# Mutating a minibinder against 5-formyltetrahydrofolate cyclo-ligase

A phenylalanine on a helix of the target, 5-formyltetrahydrofolate cyclo-ligase from *Leptotrichia hongkongensis*, lies where both helices of a 67-residue minibinder can reach it. All structures and binding outcomes here come from computation, and none has been measured.

Target sequence: MVSYIENVQNIMIFMDMKTEVKITKLLELYPKKNFFISKITNSKNREMKINKYNKNELILHKFGYYESSSNDFYDEEILDVVIVPALAFDSKKNRIGFGGGYYDTFLEKVRKKNNKVLFIGVCYDFQIIDSVPTEKHDITLDFVVSESKIII

Starting binder: MLADLTGFPESLQRLLYSIAEILEEYKDEINALYDAMVADESAIPNMSPGEVEGFRAFVRYLRPKRQ

Predicted structure:
Amino acid sequence: MVSYIENVQNIMIFMDMKTEVKITKLLELYPKKNFFISKITNSKNREMKINKYNKNELILHKFGYYESSSNDFYDEEILDVVIVPALAFDSKKNRIGFGGGYYDTFLEKVRKKNNKVLFIGVCYDFQIIDSVPTEKHDITLDFVVSESKIII
Amino acid sequence: MLADLTGFPESLQRLLYSIAEILEEYKDEINALYDAMVADESAIPNMSPGEVEGFRAFVRYLRPKRQ
Repeated sequence: MVSYIENVQNIMIFMDMKTEVKITKLLELYPKKNFFISKITNSKNREMKINKYNKNELILHKFGYYESSSNDFYDEEILDVVIVPALAFDSKKNRIGFGGGYYDTFLEKVRKKNNKVLFIGVCYDFQIIDSVPTEKHDITLDFVVSESKIII
Repeated sequence: MLADLTGFPESLQRLLYSIAEILEEYKDEINALYDAMVADESAIPNMSPGEVEGFRAFVRYLRPKRQ
């Protein structure tokens, strides 16, 4: 039985300086919602944790994304939505990540903790391709959104 | 606009539409960026070695389609 979160309040976003989707405008549109960002906490096992967004705590990671300078981490169970970046997506809501494996590891962890969380891939139309090669344990997203499409 | 979101909670509908609107606002800037990278590999940003290889492969995948 599928039941969707009635009020989306806790949203994980990504903050990339260069070539990723410009999703940070959500912070301006929804000032009363809670936003969270990732921090790489163990690169050997591809572990990320989340901090609550705070513009005064942002530092640029060597991998070209902003993370929090704080180590005050939140339990991922609280998330209502995870906004997921990738190089490409397909119409079956699979993705090609940037090759680090961080989102694959993170999404698996979150799904186990909270089966109501929604994973929303975001991209531009040109990043939607015919077919993404998949492996047995890949996490399929719940939605993929581009400027002209919402894939359910 | 394309997808019928009737039946989803209103908060989720608004979020999905907001995302699409943001992407529409920036699409020309991002397409121009990728066109530049397709035309000249030196425009590809520096990343970690594993990420740059995947990114370069994707840019090459785009070349026939964007010319």

That phenylalanine is target F126. The binder's first helix runs along a largely hydrophobic surface toward it, while the second extends to target L87 and F98. Each step mutates the incumbent, the best design so far, and is compared with it.

## Step 1: I22L+G54Y

Binder I22, in the first helix, rests against target K25, L26 and L29. G54, in the second, only grazes target L87. Carrying I22L+G54Y, the binder is predicted to attach less firmly.

L22 keeps only K25, while Y54 merely brushes target F98, which binder E51 no longer reaches. Lost hydrophobic packing or a poorly accommodated ring could be responsible. Neither mutation is kept.

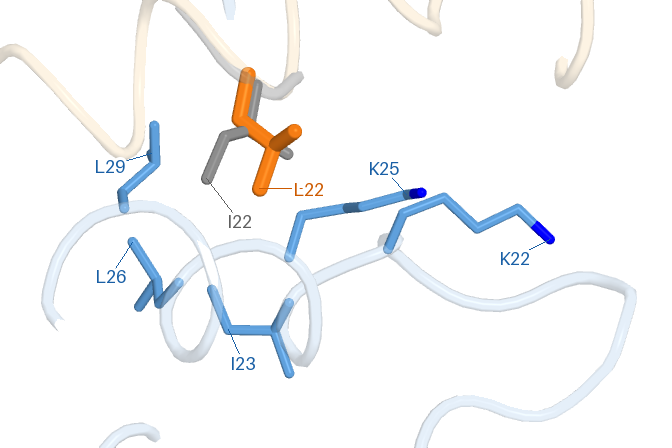
I22L near target K25, L26 and L29, with the old side chain gray, the new one orange and target residues blue. These views use one predicted model apiece and draw its polar contacts as dashes; the discussion ignores those that don't recur across predictions.

## Step 2: L5A+E24P

L5, in the binder's opening loop, leans on target I150, and E24, in the first helix, skims target E147. Computed binding after L5A+E24P is far worse than the incumbent's.

A5 has no steady partner, although P24 sits against E147. Proline lacks the backbone NH that a helix needs for hydrogen bonding, so distortion is plausible, but the shortened leucine may also contribute. Both are dropped.

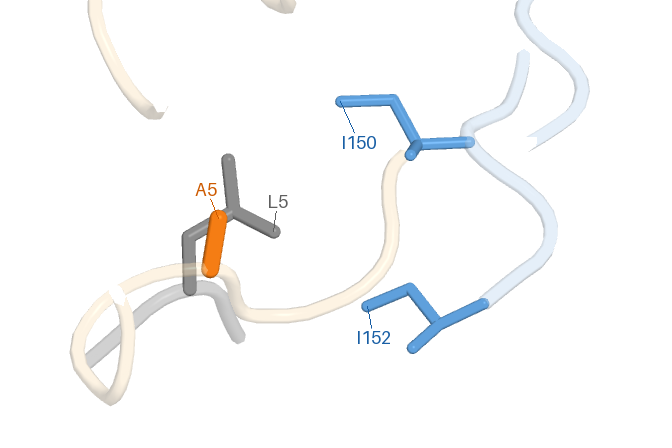
L5A beside target I150 and I152.

## Step 3: G54I

Binder G54 has no side chain and only marginal contact with target L87. Given G54I alone, the variant is expected to fall short of the incumbent.

I54 engages L87 no better, and binder S48 and E51 lose target F63 and F98, respectively. The F98 contact also vanished in the variant containing tyrosine here, suggesting that bulk displaces this end of the helix. Glycine stays.

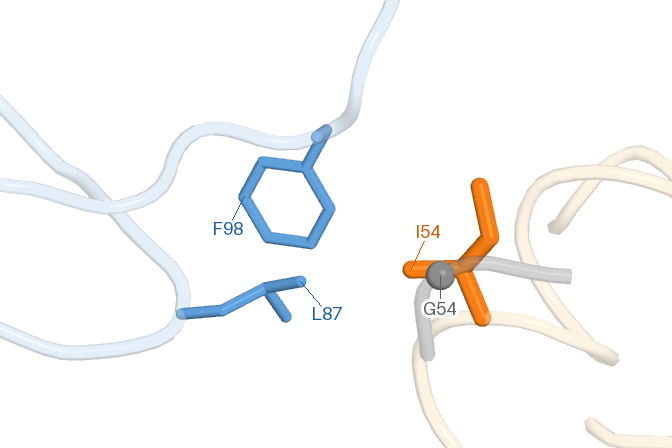
G54I with target L87 and F98.

## Step 4: L15Y

L15, in the binder's first helix, nestles among target I11, L26 and V81. Against the incumbent, the L15Y variant loses on predicted affinity.

Y15 gives up V81 and adds target Y30, I83 and I120, but binder S11 trades its hydrogen bond to the target's V8 backbone for one to E6. The larger, hydroxyl-bearing ring probably fits this greasy pocket only by shifting its neighbors. Leucine is retained.

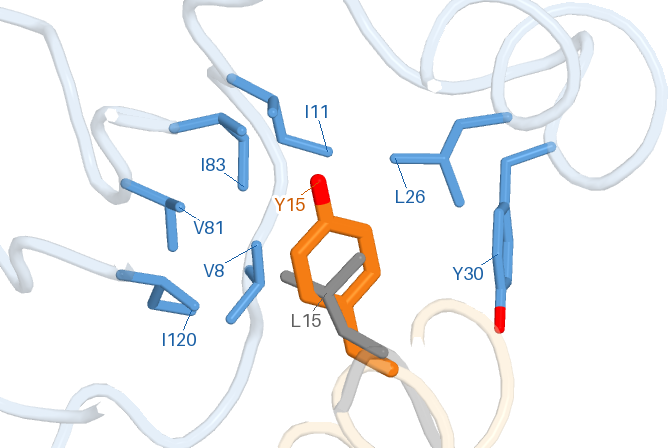
L15Y among target I11, L26, Y30, V81, I83 and I120.

## Step 5: R66A

R66, in the binder's tail, makes only glancing contact with target F126. Here's what R66A does in the model: it lowers affinity.

A66 has no lasting target contact, and nothing else at the interface changes. The contacts do little to explain this result. Arginine stays.

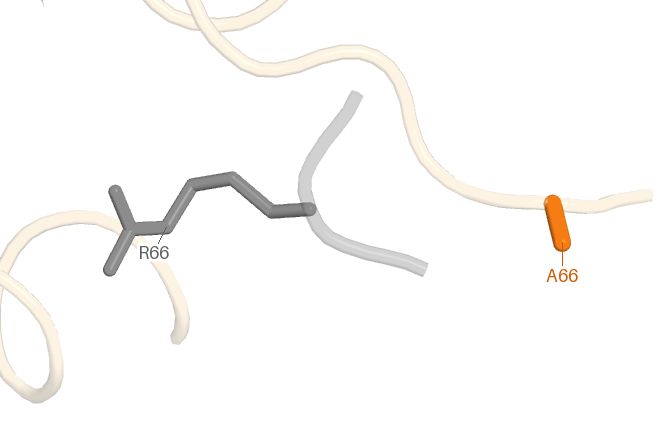
R66A, with the old binder laid onto the new pose and no target residue near enough to draw.

## Step 6: F8Y+L16K

Binder F8, in the opening loop, touches target Y4, F143 and I152, while L16, in the first helix, covers target I120 and F143. Predicted binding after F8Y+L16K is weaker.

Y8 holds only F143. K16 leaves I120 and lies along F143, V145 and I150, and the binder's first residues lose target K149 and I150. Placing a charge on this nonpolar surface is probably costly, though the added hydroxyl cannot be ruled out. The pair is discarded.

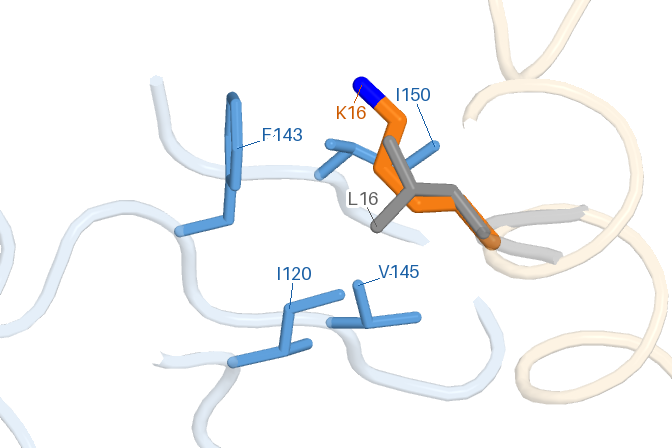
L16K with target I120, F143, V145 and I150.

## Step 7: S48P

Binder S48 sits in the loop just before the second helix, touching target F63. Carrying S48P, the binder is predicted to attach more firmly.

P48 keeps F63, and binder N46 and P49 now join it there. Binder Y34 also gains a hydrogen bond to the target's T19 backbone, although that bond appeared in unsuccessful variants too. Proline likely stiffens the loop while offering the aromatic ring a nonpolar face. This variant becomes the incumbent.

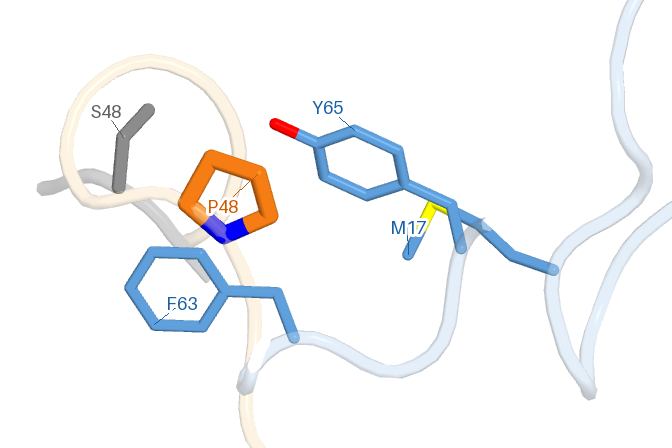
S48P near target M17, F63 and Y65.

## Step 8: E24N

Binder E24 lies at the edge of the interface, just within reach of target E147. Modelled binding after E24N is about on par with the incumbent's.

N24 is equally peripheral, and binder E25 forms a salt bridge with target K25 as a few other contacts fade. Removing a negative charge near E147 brings no evident benefit, perhaps because the position is mostly exposed to water. The incumbent stands.

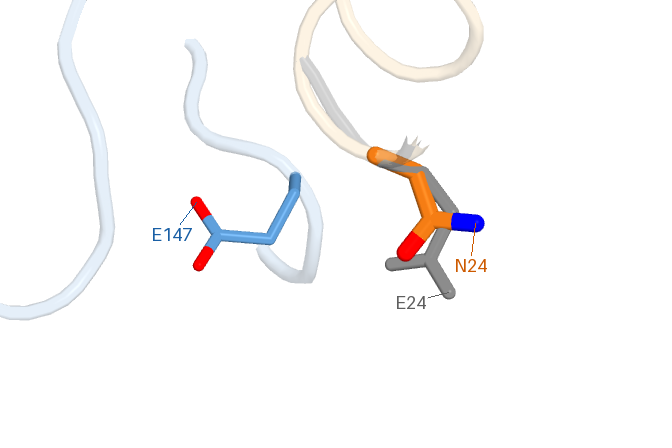
E24N beside target E147.

## Step 9: P48R+E51F

Binder P48 rests on target F63, and E51, in the second helix, on target F98. Given P48R+E51F, the variant is expected to bind less well than the incumbent.

R48 leaves F63 for target M17, E20 and F98, forming a salt bridge with E20 and a hydrogen bond to the M15 backbone. F51 touches L87 and F98. These additions may not repay the loss of a rigid loop against F63, though either mutation could be responsible. Neither is carried forward.

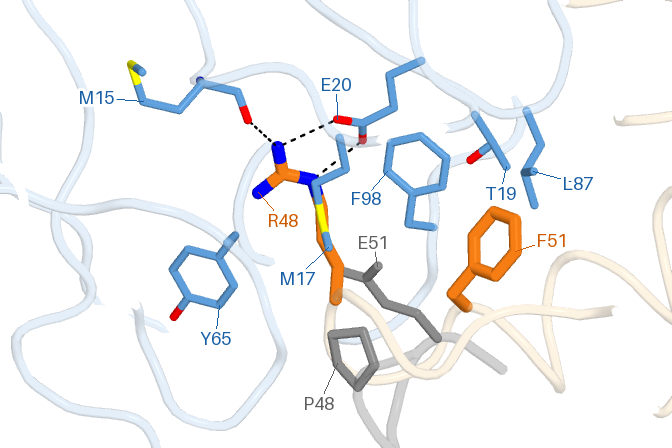
P48R+E51F with target M15, M17, E20, L87 and F98.

## Step 10: Y26F

Y26, in the binder's first helix, lies against target K22 and K25. Set against the incumbent, the Y26F variant roughly ties on predicted affinity.

F26 keeps both partners. The ring presumably does the work by meeting the lysines' hydrocarbon stems, leaving the hydroxyl dispensable. With no gain, tyrosine stays.

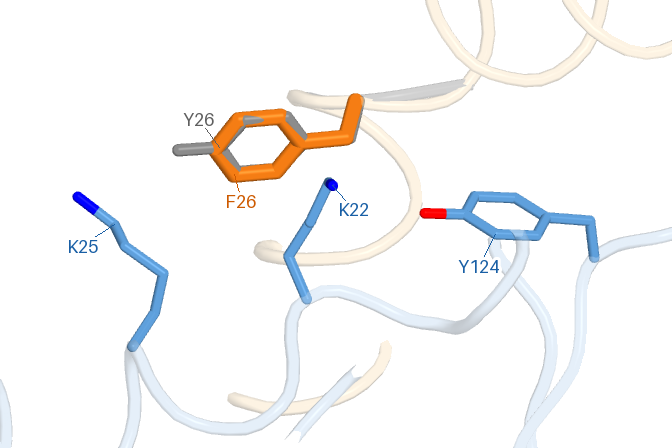
Y26F with target K22, K25 and Y124.

## Step 11: I30Q

Binder I30, farther along that helix, contacts target Y124 and F126. Here's the computed effect of I30Q: it leaves affinity about unchanged.

Q30 keeps Y124 and hydrogen-bonds to the target's T19 backbone, but both it and binder F58 lose F126. The polar gain may offset the lost packing, as could happen where aromatic side chains border accessible backbone. Isoleucine is retained.

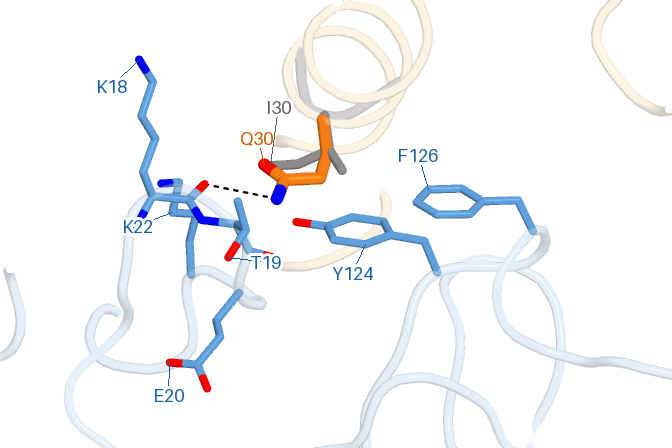
I30Q among target T19, Y124 and F126.

## Step 12: L12I

L12, early in the binder's first helix, fits against target Y4, L118 and F143. Predicted binding after L12I is about the same.

I12 meets the same residues, with minor changes nearby. This patch seems to accept either branching pattern in a hydrophobic side chain of this size. The incumbent is unchanged.

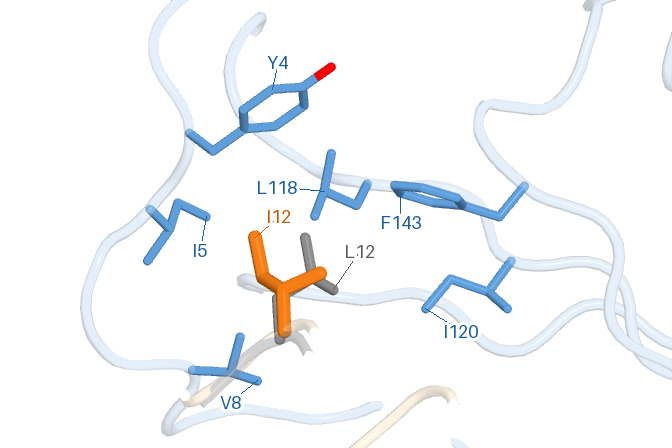
L12I with target Y4, L118 and F143.

## Step 13: L23A+F55M

Binder L23, in the middle of the first helix, contacts target V21, C123, Y124, V145, S146 and E147. F55, in the second, touches target T19 and L87. Carrying L23A+F55M, the binder is expected to attach more firmly.

A23 touches only Y124 and E147, while M55 preserves the phenylalanine's partners. Alanine favors helices and may relieve crowding, and flexible methionine may settle more easily than a rigid ring. Neither is tested alone, so the credit belongs to the pair. Both join S48P in the new incumbent.

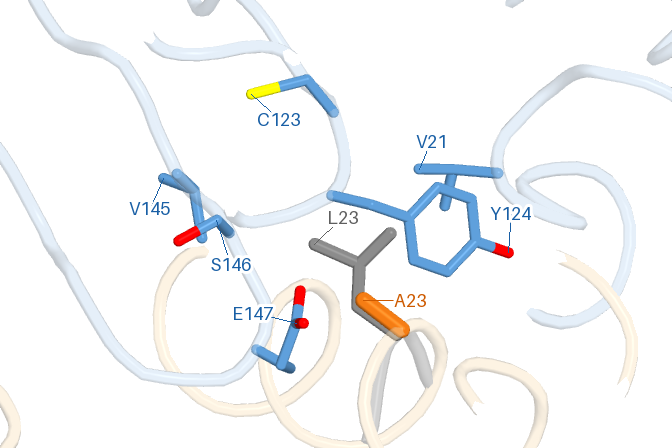
L23A with target V21, C123, Y124, V145, S146 and E147.

## Step 14: A23K

Binder A23 presents just a methyl group to target Y124 and E147. Modelled binding after A23K is worse than the incumbent's.

K23 reaches all of the former leucine's partners plus V122, and hydrogen-bonds to the target backbone at C123 and V145. Those bonds probably fail to compensate for pulling a charged group out of water into a tight space. Alanine stays.

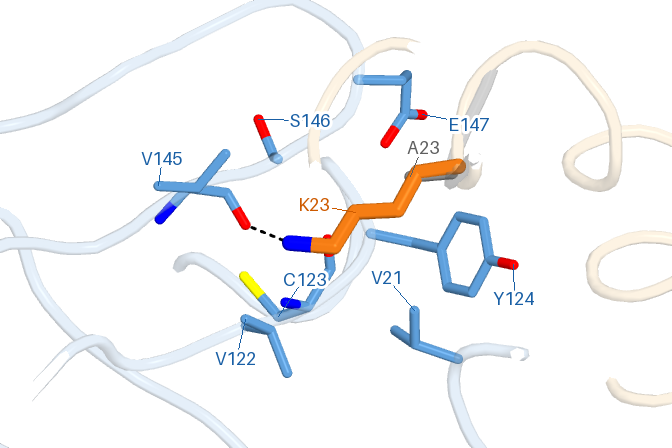
A23K among target V21, V122, C123, Y124, V145 and E147.

## Step 15: A23H+L33H

Binder A23 touches target Y124 and E147, and L33, later in the same helix, lies on target K18 and T19. Given A23H+L33H, the variant is predicted to fall short of the incumbent.

H23 extends into the space lysine occupied and hydrogen-bonds to the target's C123 backbone. H33 keeps only K18, and binder Y34 loses its bond to T19. The result fits a preference for a small residue at 23, but the disturbance around T19 could also explain it. Both are dropped.

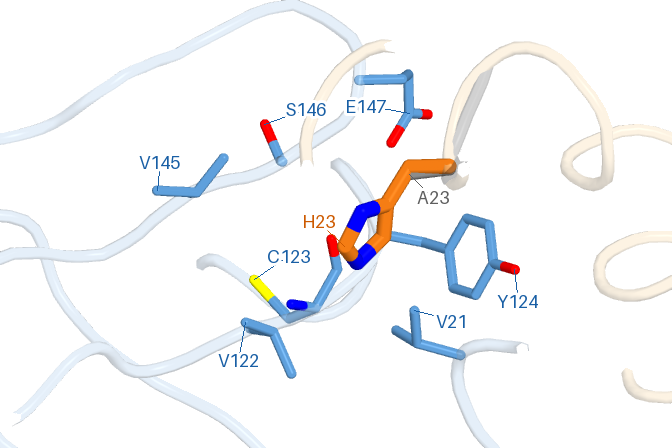
A23H among target V21, V122, C123, Y124, S146 and E147.

## Step 16: L2E+F8L

In the binder's opening loop, L2 touches target S148, K149 and I150, and F8 touches target Y4, F143 and I152. Against the incumbent, the L2E+F8L variant comes out about even on computed affinity.

E2 finds no steady partner. L8 keeps Y4 and F143, while binder L5 picks up I152. The loop seems adaptable, with one hydrophobic residue covering for another. Neither mutation is adopted.

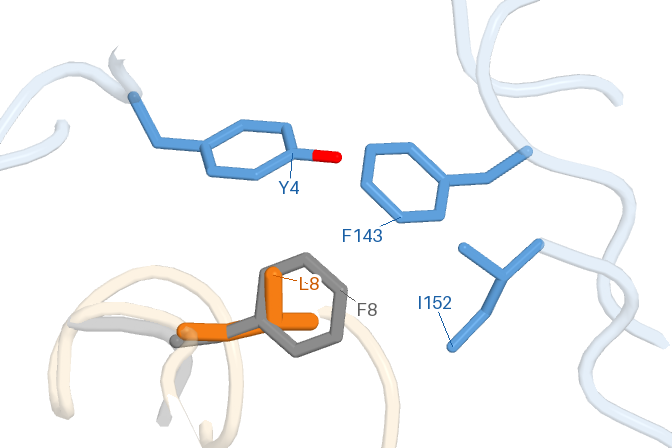
F8L with target Y4, F143 and I152.

## Step 17: I19L

I19, in the binder's first helix, sits against target I23, V122 and V145. Here's what I19L is predicted to do: it keeps affinity roughly unchanged.

L19 retains V122 and V145 and exchanges target I23 for L26. One aliphatic contact replaces another, which probably accounts for the tie. Isoleucine stays.

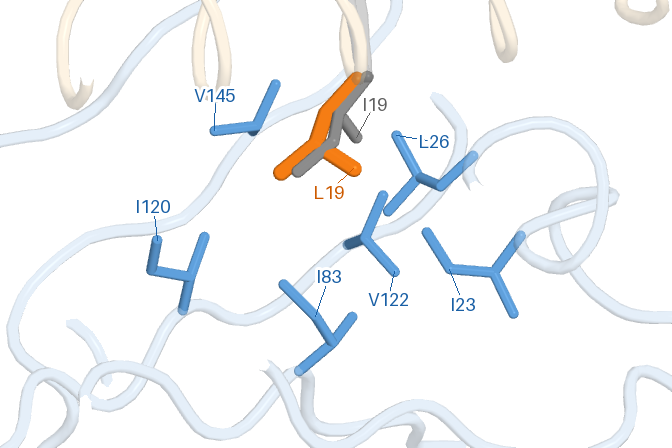
I19L with target I23, L26, V122 and V145.

## The final design

The best design overall comes from step 13 and carries L23A+S48P+F55M. It is predicted to bind far better than the starting binder, and its interface is modelled with confidence.

Final binder: MLADLTGFPESLQRLLYSIAEIAEEYKDEINALYDAMVADESAIPNMPPGEVEGMRAFVRYLRPKRQ

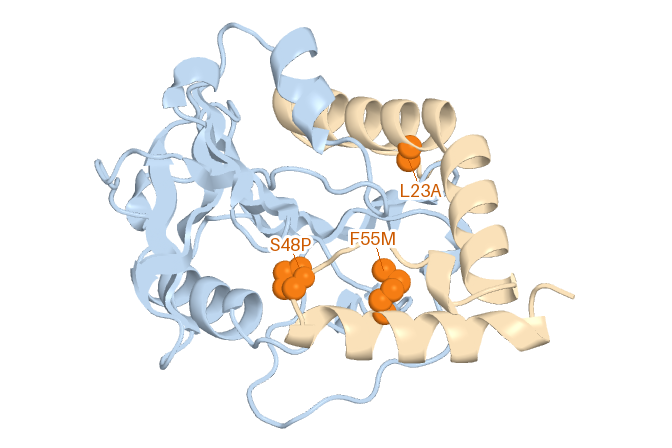
The whole final complex, with the target pale blue, the binder pale orange and side chains that differ from the start as orange spheres.

## What this target wants

The predictions favor an aliphatic stripe on the binder's first helix, at positions 12, 15, 16, 19 and 22, covering the target surface that includes L26, I120, V122, F143 and V145. Leucine and isoleucine are interchangeable at 12 and 19, whereas 15 prefers leucine to tyrosine. Either phenylalanine or tyrosine serves at 26, against the target's lysines.

Binder I30, Y34, F58 and L62 surround target F126, with glutamine tolerated at 30. Beyond them, the predictions favor proline at 48 against target F63, glycine at 54, and methionine at 55 together with alanine at 23. Arginine at 66 is preferred to alanine, for unclear reasons.

They argue against bulk at 54 and lysine at 23 and, less certainly because other mutations came with them, against histidine at 23, charge at 16 and proline at 24. On this target, a side chain that touches more residues is often predicted to bind less well than a smaller one that fits.